Q: Which surface of the target does this minibinder cover? The target is the bacterial hydrogenase maturation factor HypC.

Target sequence: MCLGIPGQIVAITDAGRMMALADVSGVKRAVNVACVAEGPLEDLLGHWALIHVGFAMSLIDEAEAARTLEALRDLGEAQETLAQMAEGAAALEGRG

Starting binder, 92 residues: SLKPPMELYKEILENEKLSTPTEYLYLRLVIQKKIRREARKEGKKDIEKEAEKQIKIIKKQMIKILRKRFKKHEKILGKGDKEEFEEMLASW

Predicted structure:
């Protein structure tokens, strides 16, 4: 899996390592937030982020998260991407 | 294969001016990776080559942004965290 996807930050799990837990469409994943943190890590709680390979790449607001998920859904990628992330999946070919 | 409508692609590209660079770089990357994957499956080498060119451009821009942000905290994080970060960048 090489695609990032929106997830909501729901917990800070290791502040010394800048680690958080993100909810990606009902699946909880560990995420490093170093690229998006500007102050206390607790300020990230409830915020949405684009997540790739265990890292939060950018903060997005809820409207941006919804628009991003809609764009992925319209492209036919969201369902397969979410299934692959839920399985911890290898980067397999997309649907033909 | 599922092929997204060209109208949707054009709308996303037009919105680059109206949104944050990070959101549009990511959406553009997703689109180009899908185009490349489908072109590879169908043997359409010219389309695959153009998509690969765009992926490299977008990836370079994203890597610059992400490295700048990560560097702000590099002294707090250990060498292992930096290695994982660089592995993440290489996975694009």

A: It covers a largely hydrophobic patch of HypC's strands, including L50, H52, F55 and M57, along with nearby loops and a helical stretch running from E64 to L75. All structures and outcomes here are computed predictions, untested by experiment.

Q: In which direction does the swap V30→E, in the binder's second helix, push binding?

A: Nowhere; predicted binding stays put. V30 rests against the target's L72. The glutamate keeps that contact and also reaches the target's L3, while the binder shifts its pose. Its carbon stem may stand in for valine, but the starting binder remains the best design so far.

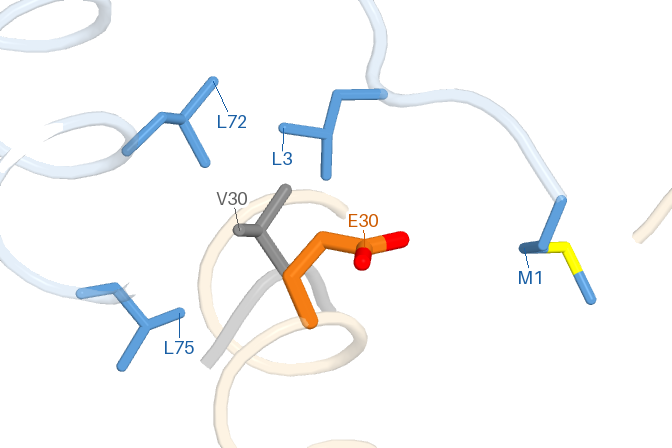
V30→E with the old binder laid onto the new pose, showing the old side chain in gray, the new in orange, and target M1, L3, L72 and L75 in blue. Dashes in these pictures mark polar contacts in a single prediction; the text goes by what most predictions agree on, which may be fewer bonds.

Q: Imagine a variant that differs only by Y9→W, in the first helix. How does its affinity compare?

A: It is predicted to be roughly unchanged. The tyrosine lies against the target's L75, whereas tryptophan meets A71 on the same target helix. This looks like an even trade of hydrophobic contacts, and Y9 stays.

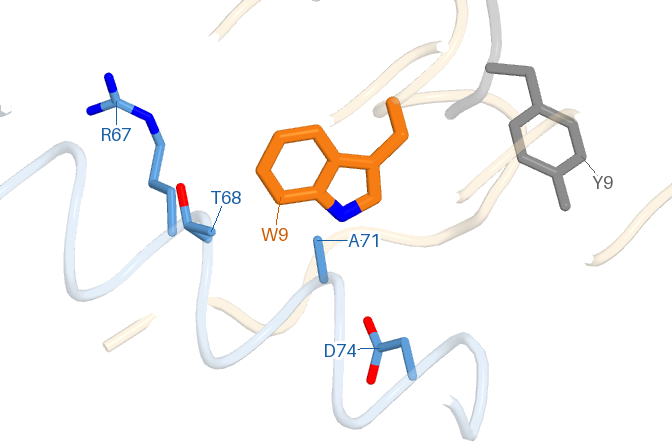
Y9→W near target R67, T68, A71 and D74, with the old binder laid onto the new pose.

Q: Does D81→S, in the fourth helix, make a better or a worse binder?

A: Neither, in the model. The aspartate forms a salt bridge with the target's R17, while serine only grazes the target's N32 and F55. The bridge seems dispensable, perhaps because water competes for both charges. D81 is retained.

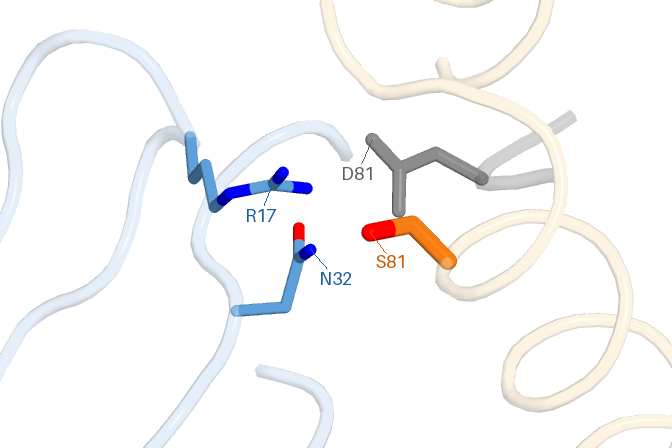
D81→S beside target R17 and N32.

Q: Does S1→Q raise, lower or preserve binding?

A: It preserves predicted binding. At the very start of the binder's chain, neither residue makes lasting contact with HypC. The swap is not carried forward.

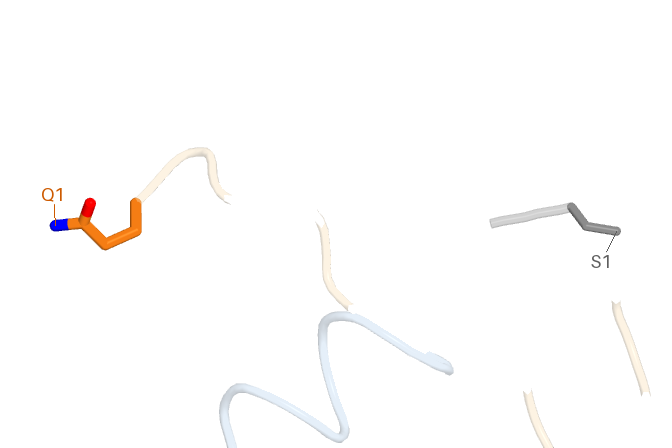
S1→Q with the old binder laid onto the new pose and no target residue close enough to draw.

Q: Which way does R37→P, in the second helix, move binding?

A: Computed binding holds level. The arginine's salt bridge to the target's E77 disappears, and proline finds no steady partner. Elsewhere, binder S19 gains hydrogen bonding to target E64, and binder K33 meets target M1. Those gains may offset the loss, even though proline usually disturbs a helix. R37 stays.

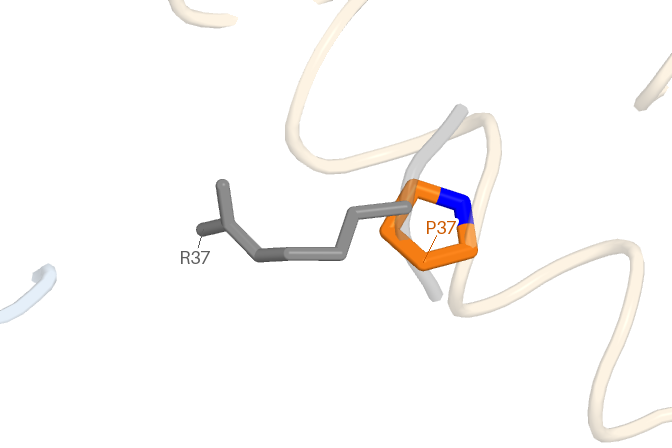
R37→P with the old binder laid onto the new pose and no target residue near enough to show.

Q: How does affinity compare with only R69→E, in the third helix?

A: It is predicted to be far lower. R69 lies against the target's C35 and hydrogen bonds to the backbone of the target's M57. Glutamate is shorter and cannot donate such a bond, which may explain the drop. The variant has no reliably modelled pose, so its contacts are unknown, and it is set aside.

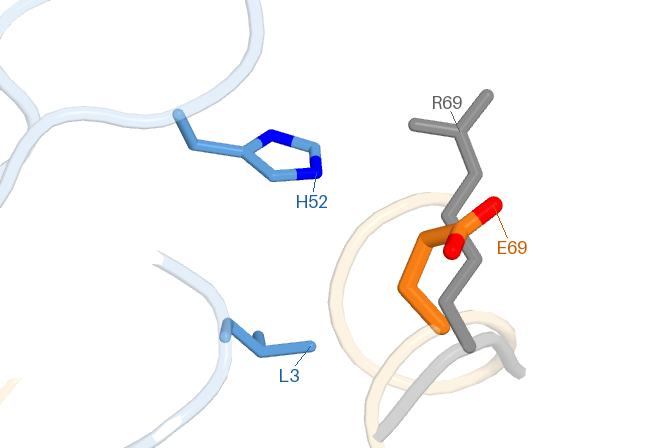
R69→E near target L3 and H52, with the old binder laid onto the new pose.

Q: Is the binder better or worse with E23→V, in the second helix?

A: Better, by prediction. The glutamate sits close to the target's E64, placing negative charges together. Valine instead makes a hydrophobic contact with the target's I60. Relief of repulsion and the new packing could both contribute. This variant becomes the best design so far.

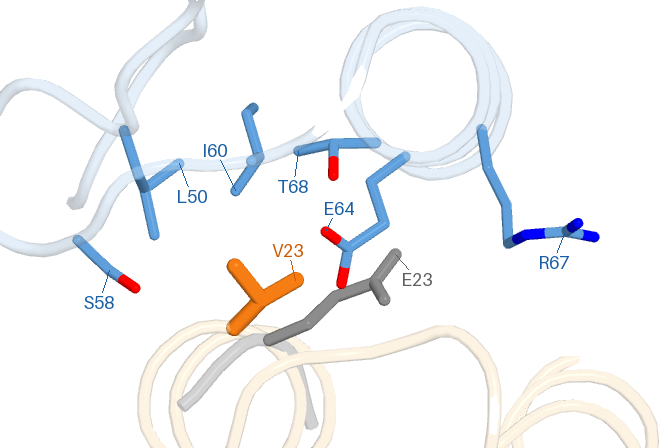
E23→V among target L50, S58, I60, E64, R67 and T68.

Q: On top of that, does L18→K, in the first helix, raise, lower or preserve binding?

A: It raises predicted binding and is carried forward. Leucine only brushes the target's E64 and R67. Lysine settles against R67 and hydrogen bonds to it through its own backbone. Binder P5 and T20 also gain contact with target L75 and E64, respectively, while binder V23 and V30 leave target I60 and L72. Since lysine and arginine are both positive, the benefit probably reflects how the backbone sits.

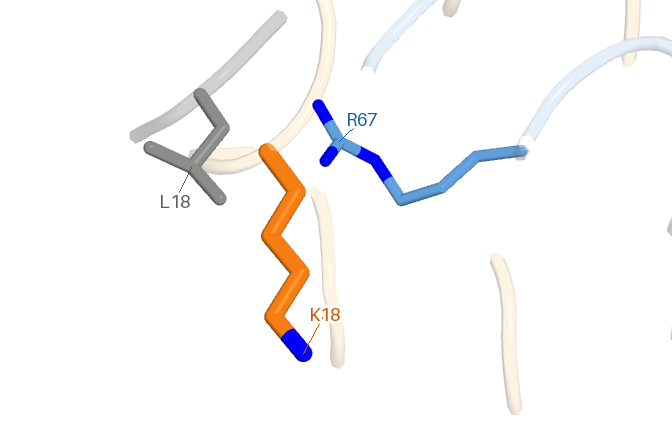
L18→K beside target R67.

Q: In which direction does I31→S, in the second helix, push binding?

A: Downward, in the prediction. Isoleucine presses against the target's L75, while the small, polar serine has no lasting contact. Binder K3 also loses its backbone hydrogen bond, packing and salt bridge with target D74. Removing hydrophobic support may loosen this whole corner, so I31 stays.

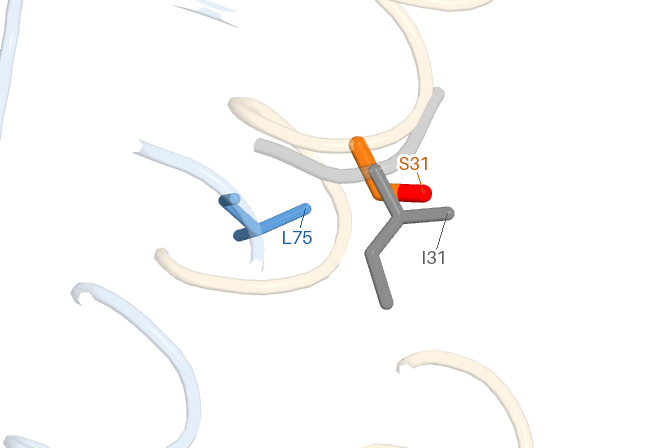
I31→S beside target L75.

Q: Suppose the only difference from the best design so far is D81→E. What happens to affinity?

A: Expected affinity is comparable. Glutamate keeps the salt bridge to the target's R17 and adds some packing against it. With serine also making little difference earlier, this position appears tolerant. D81 remains.

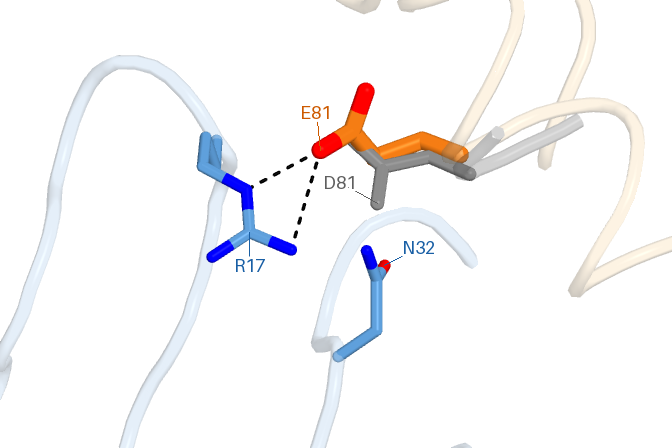
D81→E beside target R17 and N32.

Q: Does L2→E, in the binder's opening loop, make it better or worse?

A: Neither; the predictions are similar. Leucine skims the target from R73 to G76, and glutamate sits more closely against L75 and G76. The closer contact brings no clear benefit, and L2 is kept.

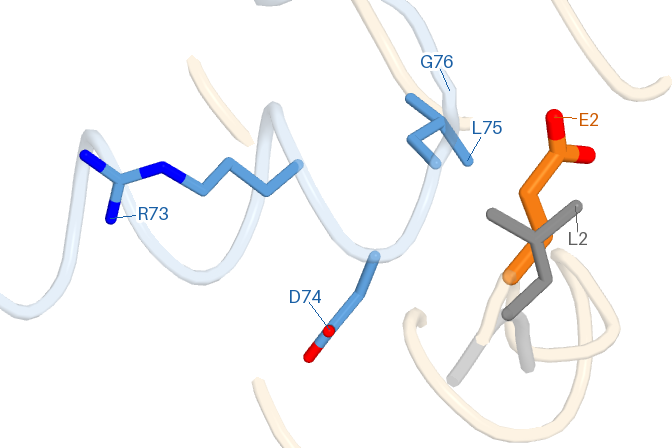
L2→E alongside target R73, D74, L75 and G76.

Q: Does R37→W raise, lower or preserve binding?

A: It lowers modelled binding. Tryptophan gives up the salt bridge to the target's E77 and makes no steady contact of its own. Binder L2 takes up contact with target L75 as binder P5 loses it. Proline loses the same bridge without penalty in the earlier design, so the bridge alone is an unlikely explanation. The ring's bulk or the rearrangement may matter. R37 stays.

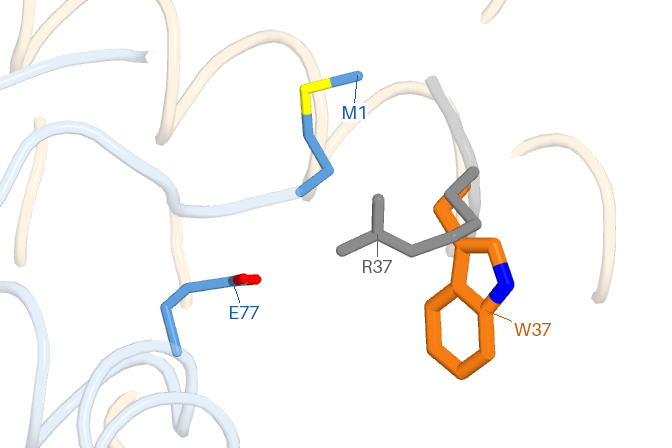
R37→W near target M1 and E77.

Q: Which way does I31→L push binding?

A: Downward, as computed. Leucine only grazes the target's L75, where isoleucine sits firmly. Binder V30 picks up L75, but binder P5 loses it, binder L8 leaves target A71, and binder K3 loses its backbone hydrogen bond to target D74. Together with serine, this suggests that the site needs isoleucine's shape as well as its hydrophobicity. I31 is kept.

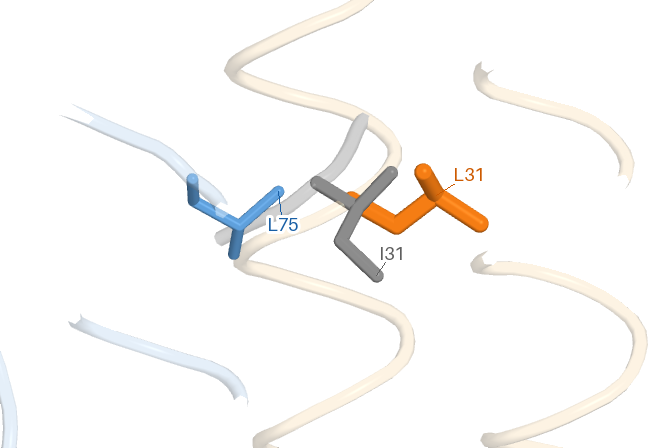
I31→L beside target L75.

Q: Picture a variant with just T22→V, in the second helix. How does its affinity compare?

A: Predicted affinity is higher, making this the best design so far. Both residues lie against the target's M57 and S58, so the contacts do not explain the gain. Valine has nearly threonine's shape, with a methyl replacing the hydroxyl, and may be easier to bury against this strand.

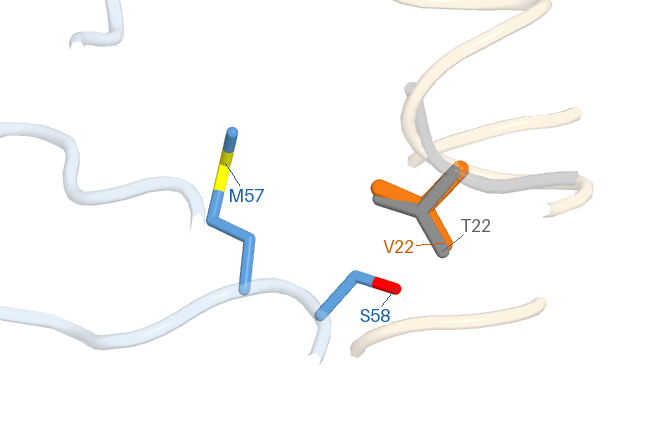
T22→V beside target M57 and S58.

Q: Does S19→F, in the loop between the first two helices, give a better or a worse binder?

A: A better one, the model predicts, and the swap is carried forward. Serine hardly reaches the target's E64 and R67, whereas the ring rests on both, plausibly on the carbon stems of these charged side chains. Binder L27 also gains contact with target A71 and L72, and binder V30 with target E77, though binder V22 leaves target S58.

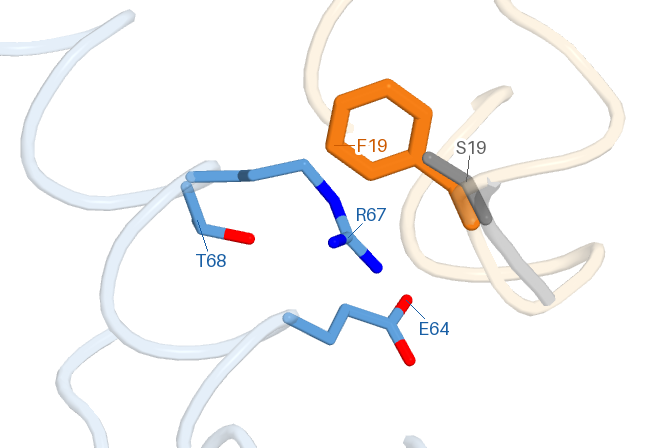
S19→F near target E64, R67 and T68.

Q: Is binding raised, lowered or preserved by F85→Y, in the fourth helix?

A: Lowered, by prediction. Either ring sits against the target's C35 and F55, so the contacts show no cause. The added hydroxyl may be costly to bury in this hydrophobic spot without a hydrogen bond partner. F85 stays.

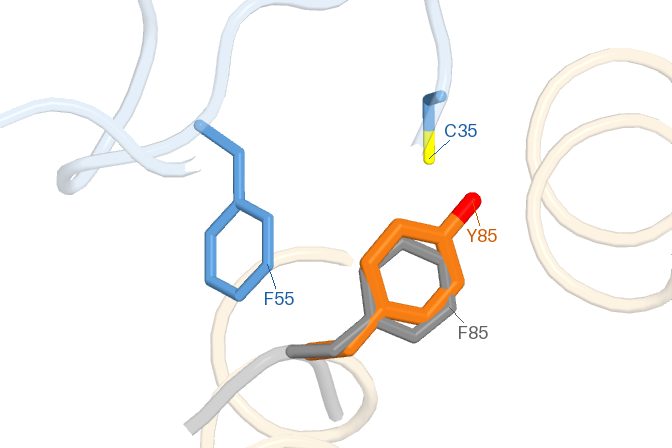
F85→Y beside target C35 and F55.

Q: Where does F19→R send binding?

A: Predicted binding goes down. Arginine still touches the target's E64, but it trades the ring's packing on target R67 for a nearby like charge. Binder K3 also loses its hold on target D74. Binder Y9 and I12 gain contact with target L75, and I12 with target A71, apparently too little to compensate. Repulsion and lost packing are likely causes, and F19 remains.

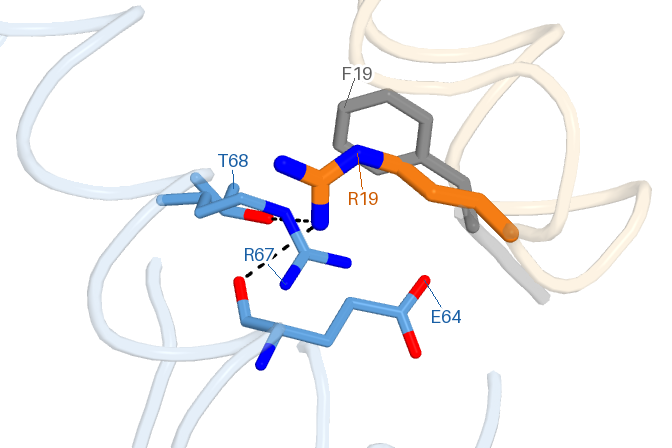
F19→R near target E64, R67 and T68.

Q: If K18→E is the sole change, how does affinity compare?

A: It is modelled as about the same. Glutamate keeps the packing and backbone hydrogen bond with the target's R67 and adds a salt bridge to it. Binder V22 and F70 regain target S58 and C35, respectively, while binder L27 leaves target T68. Opposite charges faring alike suggests that the contacts they share matter more than charge. K18 stays.

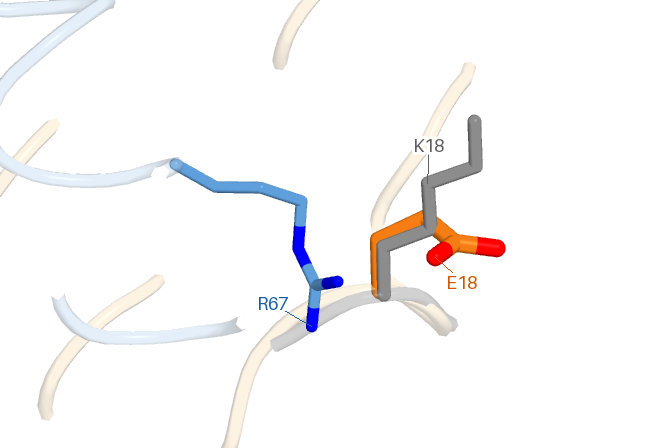
K18→E beside target R67.

Q: Is the binder better or worse for S91→A, in the fourth helix?

A: Neither; predicted binding is comparable. Serine hydrogen bonds to the target's H52, while alanine makes only glancing contact with H52 and neighboring V53. That bond seems to add little, and the swap is not adopted.

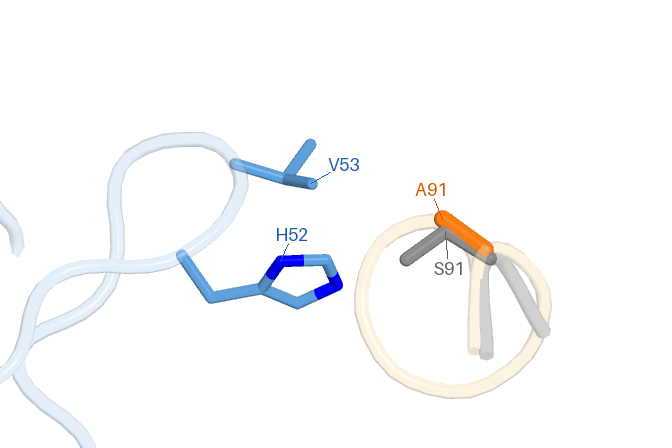
S91→A beside target H52 and V53.

Q: Which design ranks best overall?

A: The one combining E23→V, L18→K, T22→V and S19→F. It is predicted to bind far better than the starting binder, and its interface is modelled with confidence.

Its sequence: SLKPPMELYKEILENEKKFTPVVYLYLRLVIQKKIRREARKEGKKDIEKEAEKQIKIIKKQMIKILRKRFKKHEKILGKGDKEEFEEMLASW

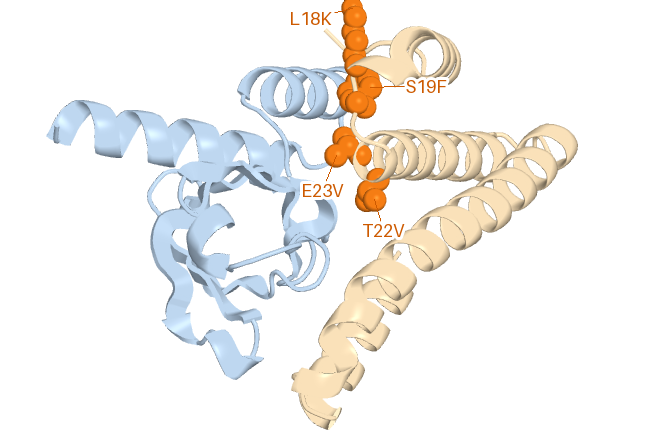
The whole final complex, with the target pale blue, the binder pale orange and side chains that differ from the start as orange spheres.

Q: What does this target want from a binder?

A: The predictions favor small hydrophobic side chains at binder positions 22 and 23, facing the target's M57, L50 and E64, and phenylalanine at 19, across the target's E64 and R67. Binder position 18 suits a long polar residue of either charge whose backbone bonds to that arginine. They also favor keeping binder I31 against target L75, binder F85 against target C35 and F55, and especially binder R69, which reaches the backbone of target M57.

Binder Y26, H73, M88 and W92 contact the strands and loops in both the starting and final models, though no variant tests them. Binder positions 1, 2, 9, 30, 81 and 91 tolerate the swaps tried, even where a salt bridge or hydrogen bond is lost.

In the binder, the predictions disfavor glutamate at 23 or 69, arginine at 19, serine or leucine at 31, tryptophan at 37 and tyrosine at 85. Overall, they favor closely fitted nonpolar packing and hydrogen bonds involving the backbone over extra salt bridges.